Student: The target is an EAL domain-containing protein from Limnothrix: MKTTANTNSNTNSNTSVSLGYELRASLASIHGALRLLTRDQDSVTDPNARRLLRIAMSNTHRLLSLAVAIEGETQQPNVLTTAAIERLRLANELQGAVERGEFVLVYQPVICLGSGRAVGLEALARWEHPTRGLMQPNSFIEIAESSGFIAELGLWAIREACTQLRHWQRTGMIDSNLWVSVNLSPCQLLEPNLLGQCEAILHETELPPHCLHLELTESVALDLGMDVLAILQGFRQLGIAIYVDDFGTGYSSLARLHEFPIDALKIDRSFILREQWEIVRMIALLAEHLGIQIVAEGIESVHHLHTLQGLGCQMAQGFLISRPLDAAAVIDFIQDLDS

The starting design is a 94-residue minibinder: MEDEFEFNEEFGEDFQELMKIFERIIDGEEVDPDEPDRVVEKIIKNPNAAILTYLQLLLFIQYRIDPGGIRNENALKFFRRIKEKFKKLFEEEE

This is the structural model for those sequences.
């Protein structure tokens, strides 16, 4: 059977086939969200039901935008349609990806600046896509959030990180106080039993709760209102530490910071790279007055490291210390650092 | 939404008052130089309010002034002067 060459004017037919596939993918995402919504048969006042409806509405809007682009494209390139098709393809490909074993965690070490020893690991998801290769969160997290997949992915990441850390503890090659942090999205905070799910994972893995840290962005932690405060207090009661990520990059209501059970602030790398030391110093002083610790991100030089030590920063991470490591490399790195 | 911007009594109202003075200067109003100083003197009496206000001021400069978003010379002089008052306060801690 001879293959037909697809190098000529078949671009429009390939686009039309791709549009059909992406329409079905978006419809499947709407259907999945609607099925989850109807599973509980709860009232429309349920926050989870409203989240699922928002997901369905967002995908309906994307389908309408795609339909408008198709109707207008008889004489024009499909630039907007091509980007929309790619997002819809990725949303469809996310379905079942955890079950197919396509996700892995890598770990970026965090050191104590005073001792030079590793004190923690930030768990970072990677998507080992069968045809696209290794994908970083920037390529898929937004799509996972808009499709509702982030709830499944986030829970998997917490379980995988806890399981991996506990395994390292049982080998005796890691300090029993070394922690792992996992990023938590806004969509996960709205899940109806997030606290119970985290508690169950800690029980199943036998990981001490103080070894699990959760990272939230400044806007998520400070701007989402009273429901977030109650959830964070619940995590504190379980013994799970809360880290605020990307601190200082927004105009959030910093006045309310003292009301929240925050254990650490992560200073955004842009302040370090631009050497905005007065901002860094004031963040460190604020943290000291509130009894909160500081992690500096994006350390790229010894000069940065020494300056941060002088400013009272307790912990740091960045490429000077280590890039993210796969699980097999983590033990070797920590042992080499400690020797 | 009042709860999103409702500062506690120790901090947020004084910073908001300072920002209102700044907006008046941007709009071309001539402001008594002593007016912002009186607000700063209230803020300085509370260490937590002073820290938060100075941090918010530094972040405002970073994201609003340094990219060239505000070009009014009087507003820039206002911000530099207030910045120097806080900078001097925190330098004397050493």
């Amino acid at each position: 059977m001879k293959t037909t060459a697809n190098t000529n004017s078949n671009t429009n037919s390939n686009t039309s086939v791709s549009l059909g596939y992406e329409l079905r993918a978006s419809l499947a995402s709407i259907h999945g969200a609607l099925r989850l919504l109807t599973r509980d048969q709860d009232s429309v006042t349920d926050p989870n039901a409203r989240r699922l409806l928002r997901i369905a509405m967002s995908n309906t809007h994307r389908l309408l935008s795609l339909a408008v682009a198709i109707e207008g494209e008889t004489q024009q390139p499909n630039v907007l349609t091509t980007a929309a098709i790619e997002r819809l393809r990725l949303a469809n490909e996310l379905q079942g990806a955890v079950e197919r074993g396509e996700f892995v965690l890598v770990y970026q070490p965090v050191i104590c600046l005073g001792s030079g020893r590793a004190v923690g690991l930030e768990a970072l998801a990677r998507w080992e896509h069968p045809t696209r290769g290794l994908m970083q969160p920037n390529s898929f997290i937004e799509i996972a959030e808009s499709s509702g997949f982030i709830a499944e992915l986030g829970l998997w990441a917490i379980r995988e990180a806890c399981t991996q850390l506990r395994h390292w503890q049982r080998t005796g090659m890691i300090d029993s106080n070394l922690w792992v942090s996992v990023n938590l999205s806004p969509c996960q905070l709205l899940e109806p039993n997030l606290l119970g799910q985290c508690e169950a994972i800690l029980h199943e893995t036998e990981l001490p709760p103080h070894c699990l840290h959760l990272e939230l962005t400044e806007s998520v932690a400070l701007d989402l209102g009273m429901d977030v405060l109650a959830i964070l207090q619940g995590f504190r009661q379980l013994g799970i530490a809360i880290y605020v990520d990307d601190f200082g990059t927004g105009y959030s209501s910093l006045a309310r910071l003292h009301e929240f059970p925050i254990d650490a602030l992560k200073i955004d790398r842009s302040f370090i790279l631009r050497e905005q030391w007065e901002i860094v110093r004031m963040i460190a002083l604020l943290a000291e007055h509130l009894g909160i610790q500081i992690v500096a991100e994006g350390i790229e030089s010894v000069h940065h490291l020494h300056t941060l030590q002088g400013l009272g920063c307790q912990m740091a991470q960045g490429f000077l210390i280590s890039r993210p490591l796969d699980a097999a490399a983590v033990i070797d790195f920590i042992q080499d650092l400690d020797s | 939404m009042e709860d999103e911007f409702e500062f506690n009594e120790e901090f947020g109202e004084d910073f908001q008052e300072l920002m209102k003075i700044f907006e008046r200067i941007i709009d071309g109003e001539e402001v008594d130089p002593d007016e912002p100083d009186r607000v700063v003197e209230k803020i300085i009496k509370n260490p937590n309010a002073a820290i938060l206000t100075y941090l918010q001021l530094l972040l405002f400069i970073q994201y609003r002034i340094d990219p060239g978003g505000i070009r009014n010379e009087n507003a820039l002089k206002f911000f530099r002067r207030i910045k120097e008052k806080f900078k001097k306060l925190f330098e004397e801690e050493e």

Where do they meet?

Tutor: The binder's third helix lies against a hydrophobic, helical patch of the target that includes Ile279, Met282, Ile283 and Leu286, bordered by Glu278 and His289. It also reaches a target loop from Gly248 to Leu254. Throughout, residues numbered above 200 are the target's, and the rest are the binder's. All structures and outcomes here are model predictions, untested by experiment.

Student: Each trial is compared with the best design so far, the template. What does E4D+I51L+L58N do to the starting one?

Tutor: It is predicted to bind far worse. In the template, Ile51 rests against Met282, Leu285, Leu286 and His289, Leu58 lies against Glu278 and Ile279, and the loop residue Glu4 has no stable partner. The variant cannot be placed reliably, so its contacts are unknown. Polar asparagine may cover Ile279 poorly, but no substitution is tested alone.

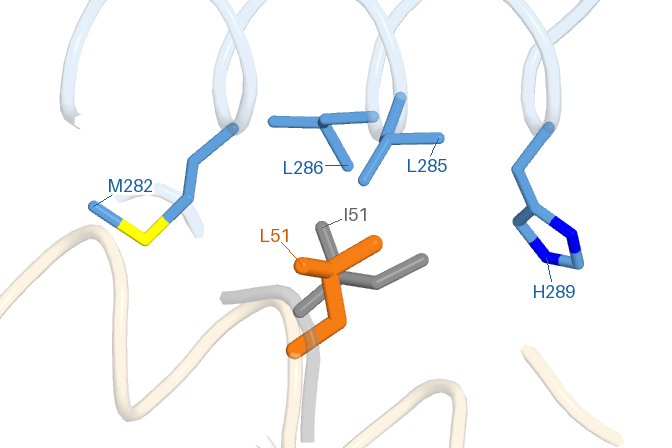
I51L beside target Met282, Leu285, Leu286 and His289, with the old side chain gray, the new one orange and target residues blue. Here and below, any dashes link polar atoms that lie close in one sampled model; the discussion ignores those that don't recur across predictions.

Student: What about E4S+Y54I+L59Y?

Tutor: It underperforms badly in silico, with no dependable pose. Tyr54 normally hydrogen-bonds to Glu278 and leans on Met282, while Leu59 fits among Gly248, Phe271 and Ile279. Isoleucine's side chain cannot make that bond, and tyrosine may be too bulky at 59.

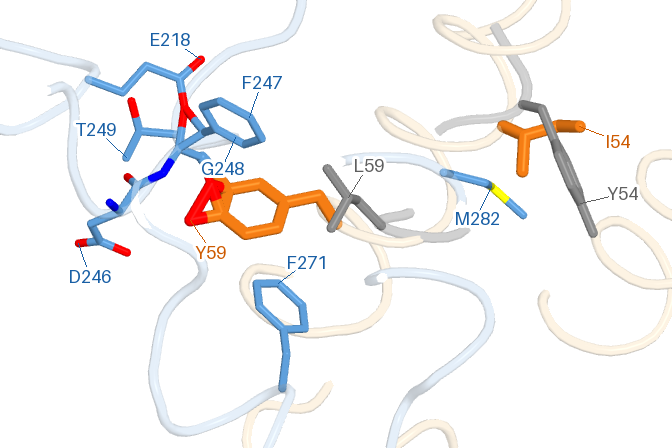
L59Y and Y54I, with target residues including Gly248, Phe271 and Met282.

Student: And E4K+E6I+Y54H?

Tutor: This variant is predicted to bind worse. His54 keeps the Glu278 hydrogen bond and the Met282 contact, but lacks tyrosine's packing against Glu278. Lys4 only grazes His289, and position 6 has no lasting contact before or after. The smaller ring may be responsible, though the loop substitutions could contribute.

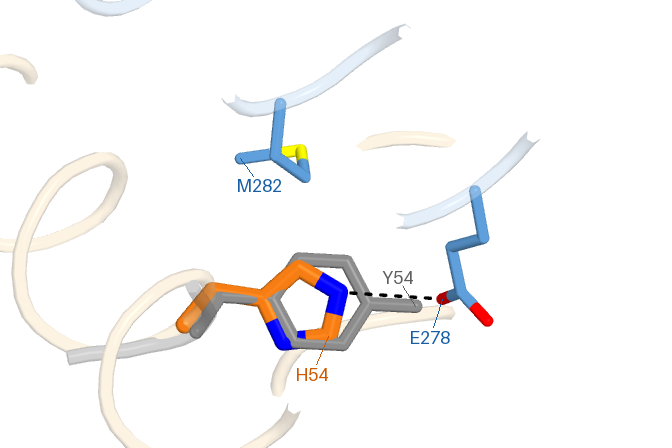
Y54H beside target Glu278 and Met282.

Student: How does N8E+Y54H+L55W fare?

Tutor: In silico, it underperforms by a wide margin, and its placement is uncertain. The template's Asn8 touches His258 from a loop, and Leu55 sits centrally against Leu254, Met282 and Ile283. Tryptophan plausibly overfills that space, but its effect cannot be separated from the others.

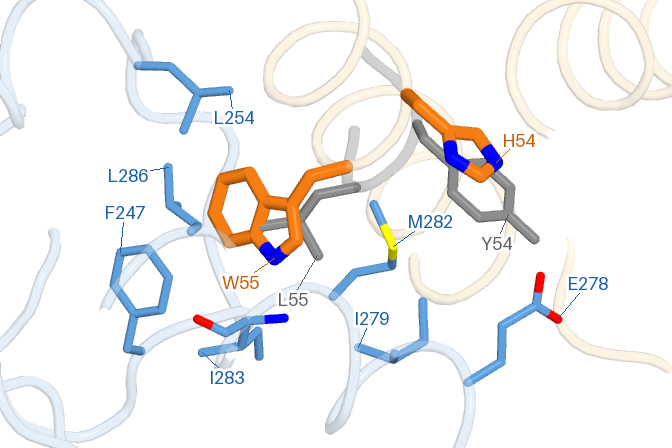
L55W and Y54H, with target residues including Leu254, Glu278, Met282 and Ile283.

Student: What happens with E6F+I51V+L59K?

Tutor: It is predicted to bind much worse, and no trustworthy pose emerges. Valine shortens the side chain facing Met282 and Leu286, while lysine brings a charge where Leu59 meets Phe271 and Ile279. Burying a charge is usually costly, which may matter here.

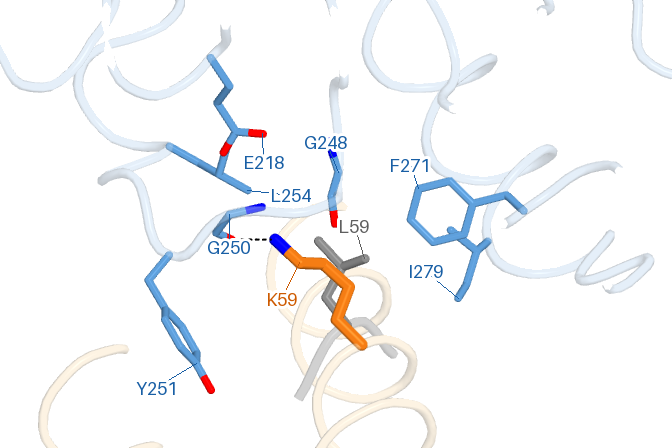
L59K, with target residues including Gly248, Phe271 and Ile279.

Student: And Y54M+Q62N+F90L?

Tutor: That combination underperforms in silico. Met54 still touches Met282 but loses Glu278. Leu90, in the fourth helix, gives up Phe90's packing against Met282 and Leu285 and its backbone hydrogen bond to Arg281. Asn62 keeps glutamine's bond to Gln276 and adds contact with Ile279. Elsewhere, Tyr63 reaches Phe271, and Glu278 gains packing from Phe79 and a salt bridge from Lys83. These gains apparently fail to make up for the lost aromatic rings.

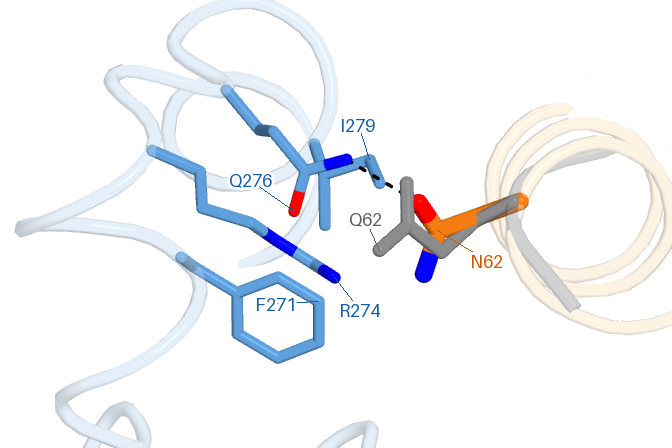
Q62N beside target Phe271, Arg274, Gln276 and Ile279.

Student: What does N8H+L55Y+L58T give?

Tutor: A design predicted to bind far worse. Its pose is too uncertain to read, but both leucines normally cover the hydrophobic patch. Tyrosine may crowd Met282 and Ile283, and the smaller, more polar threonine may leave Ile279 exposed.

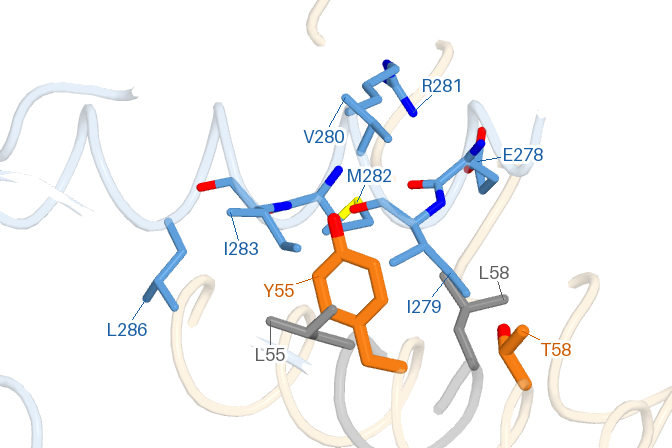
L55Y and L58T laid onto the template's pose, with target residues including Glu278, Ile279, Met282 and Ile283.

Student: How about Y54F+L58F+L59M?

Tutor: It underperforms heavily in silico, again without a reliable pose. Phe54 lacks the hydroxyl for bonding to Glu278, and the other substitutions reshape the surface facing Ile279. All the new residues are hydrophobic, so that property alone seems insufficient.

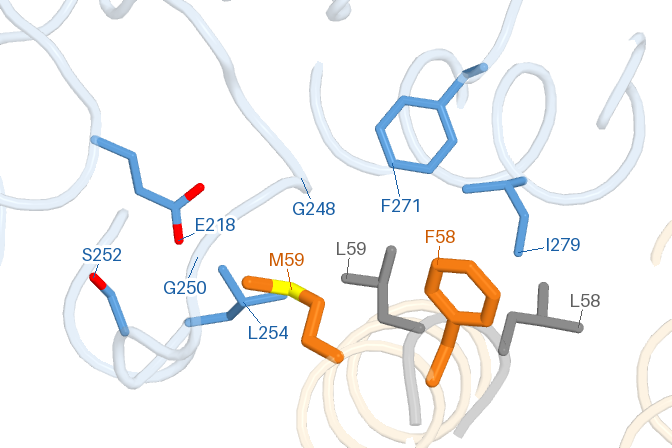
L59M and L58F, with target residues including Gly248, Leu254, Phe271 and Ile279.

Student: And Q56V+L58F+Y63F?

Tutor: This one is predicted to bind much worse, and its contacts cannot be assigned. In the template, Gln56 lies against Leu254, and Tyr63 against Thr249 and Tyr251. Removing polar groups beside that target loop could hurt, as could L58F, which the previous trial shares.

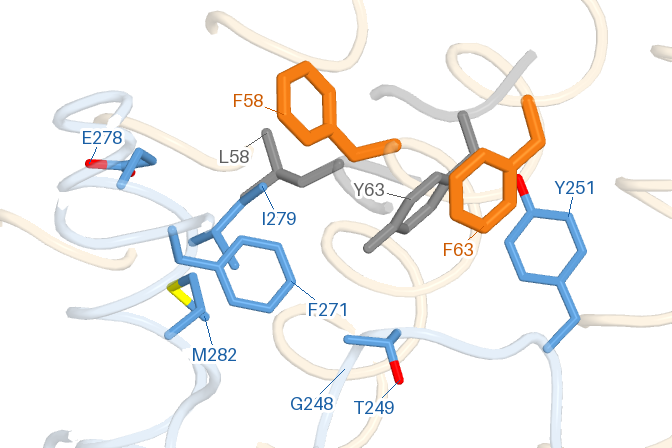
Y63F and L58F laid onto the template's pose, with target residues including Thr249, Tyr251, Glu278 and Ile279.

Student: What does Q62N do alone?

Tutor: It is predicted to bind about as well as the template, which stays unchanged. The shorter amide still hydrogen-bonds to Gln276 and now touches Ile279, without evident benefit. This suggests that the earlier loss with Y54M+Q62N+F90L comes from position 54, position 90 or both.

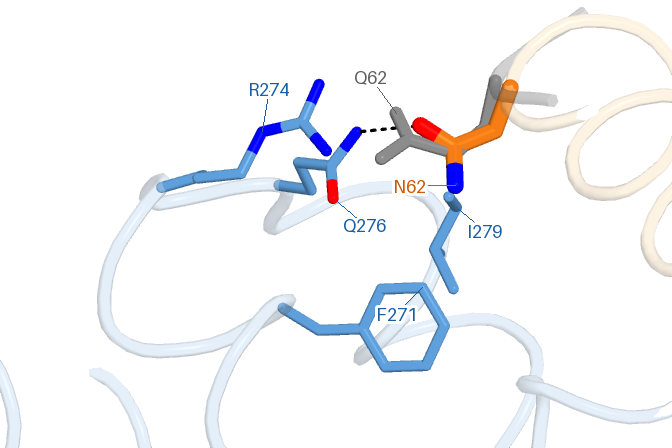
Q62N with target Phe271, Arg274, Gln276 and Ile279.

Student: And G12Y?

Tutor: It outperforms the template in silico. Gly12, in the first helix, has no stable target contact, whereas Tyr12 lies against Ala255 and Arg256 and hydrogen-bonds to His258. Phe5 also gains contact with His258 and Leu286, and Phe15 with Ala255. The ring seems to fill unused space at the interface's edge, and replacing glycine may steady the helix. G12Y is carried forward into the template.

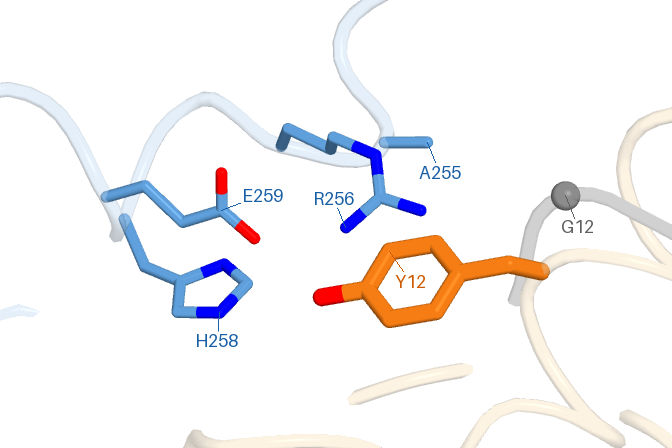
G12Y beside target Ala255, Arg256, His258 and Glu259.

Student: How does L55I+F90Y+E92L compare with that template?

Tutor: It is predicted to bind far worse. Ile55 keeps Met282 and Ile283 but trades Leu254 for Leu286. Tyr90 has the same partners as Phe90, and Leu92 loses Glu92's faint touch on Arg281. Meanwhile, Phe15 and Leu52 let go of Ala255, and Gln56 loses a hydrogen bond to the Leu254 backbone. Isoleucine branches closer to the backbone than leucine and may loosen the fit to this target loop, though the trial does not isolate it.

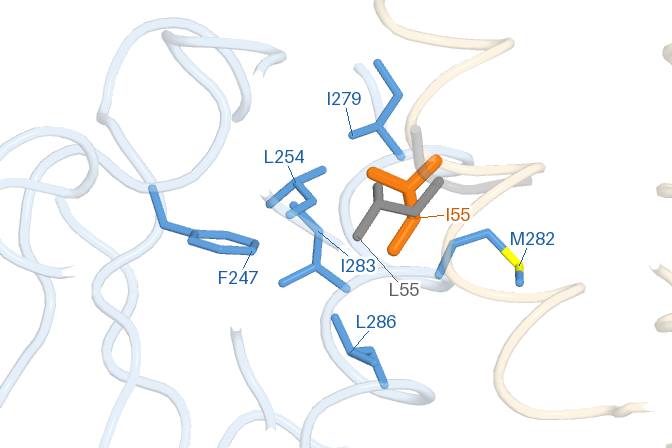
L55I, with target residues including Leu254, Met282, Ile283 and Leu286.

Student: What about Q62N+Y63H+R81E?

Tutor: This variant is predicted to bind better. His63 retains tyrosine's contacts with Thr249 and Tyr251 and adds hydrogen bonds to the backbone of Gly248 and Gly250. Asn62 again keeps Gln276 and adds Ile279, while position 81, in the fourth helix, has no stable target contact either way. Histidine's compact, polar ring is a plausible cause, since glycines leave the backbone accessible and Q62N alone makes little difference on the earlier template. An indirect effect of R81E remains possible. All three join the template.

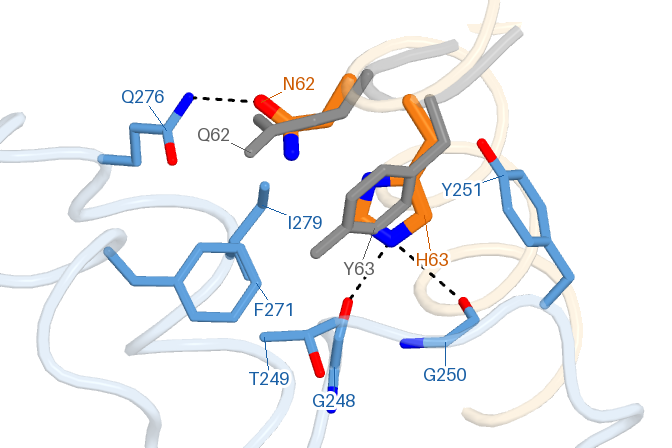
Y63H and Q62N, with target residues including Gly248, Thr249, Gly250, Tyr251 and Gln276.

Student: And F5V+E9Q+L52Q?

Tutor: In silico, it underperforms severely. Val5 loses Phe5's contacts with His258, Leu286, His289 and Leu290, and Gln9 loses Glu9's salt bridge to Arg256. Gln52 touches Ala255 and Leu286, whereas Leu52 meets Leu254. The Tyr12 hydrogen bond and Phe7 contact with His258 also disappear, as does Leu55's contact with Leu286. Asn8 bonds to His258 and Phe11 touches Ala255, but this apparently cannot compensate. Any of the substitutions could contribute.

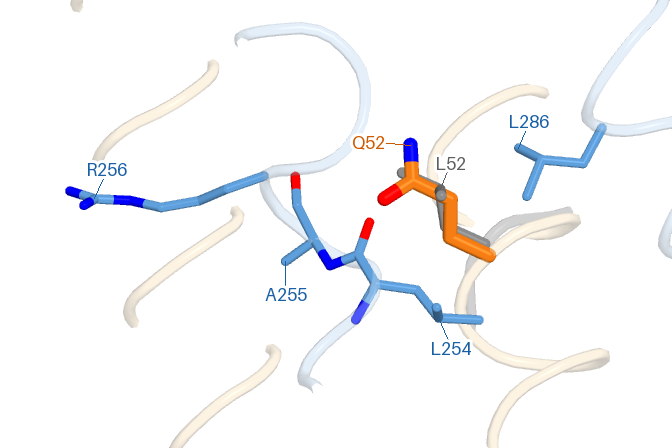
L52Q beside target Leu254, Ala255, Arg256 and Leu286.

Student: What does F15H do?

Tutor: It roughly matches the template in silico and is not kept. Either ring rests against Ala255, so this first-helix position seems to tolerate some polarity.

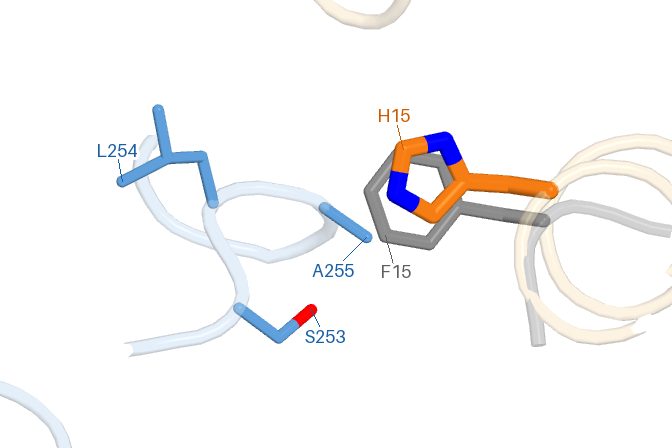
F15H beside target Ser253, Leu254 and Ala255.

Student: Which design is best overall?

Tutor: The one carrying G12Y+Q62N+Y63H+R81E, which has a confidently modelled interface and is predicted to bind far better than the start: MEDEFEFNEEFYEDFQELMKIFERIIDGEEVDPDEPDRVVEKIIKNPNAAILTYLQLLLFINHRIDPGGIRNENALKFFREIKEKFKKLFEEEE

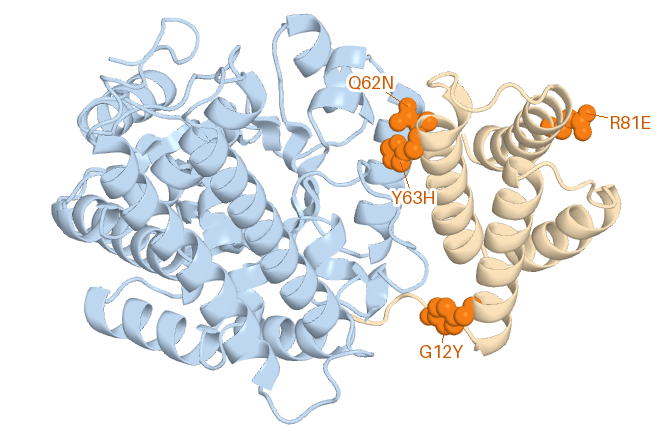
The whole final complex, with the target pale blue, the binder pale orange and side chains that differ from the start as orange spheres.

Student: So what does this target want from a binder?

Tutor: The predictions favor a closely fitted aliphatic core, with Ile51, Leu52, Leu55, Leu58 and Leu59 covering the target's helical patch and Leu254, flanked by aromatic Tyr54 and Phe90. Around it, they favor matched polar groups: Tyr54 for Glu278, Asn48 for His289, either amide at 62 for Gln276, and Gln56 and His63 for the target loop's backbone. Tyr12, the only gain traced to a single substitution, extends the interface over Ala255, Arg256 and His258, alongside aromatic Phe5 and acidic Glu9.

They disfavor variants that enlarge, rebranch or add polarity to the core, replace Tyr54, or strip the contacts of Phe5, Glu9 or Phe90. Those warnings come from combined substitutions, so they are firmer as a pattern than for any one position.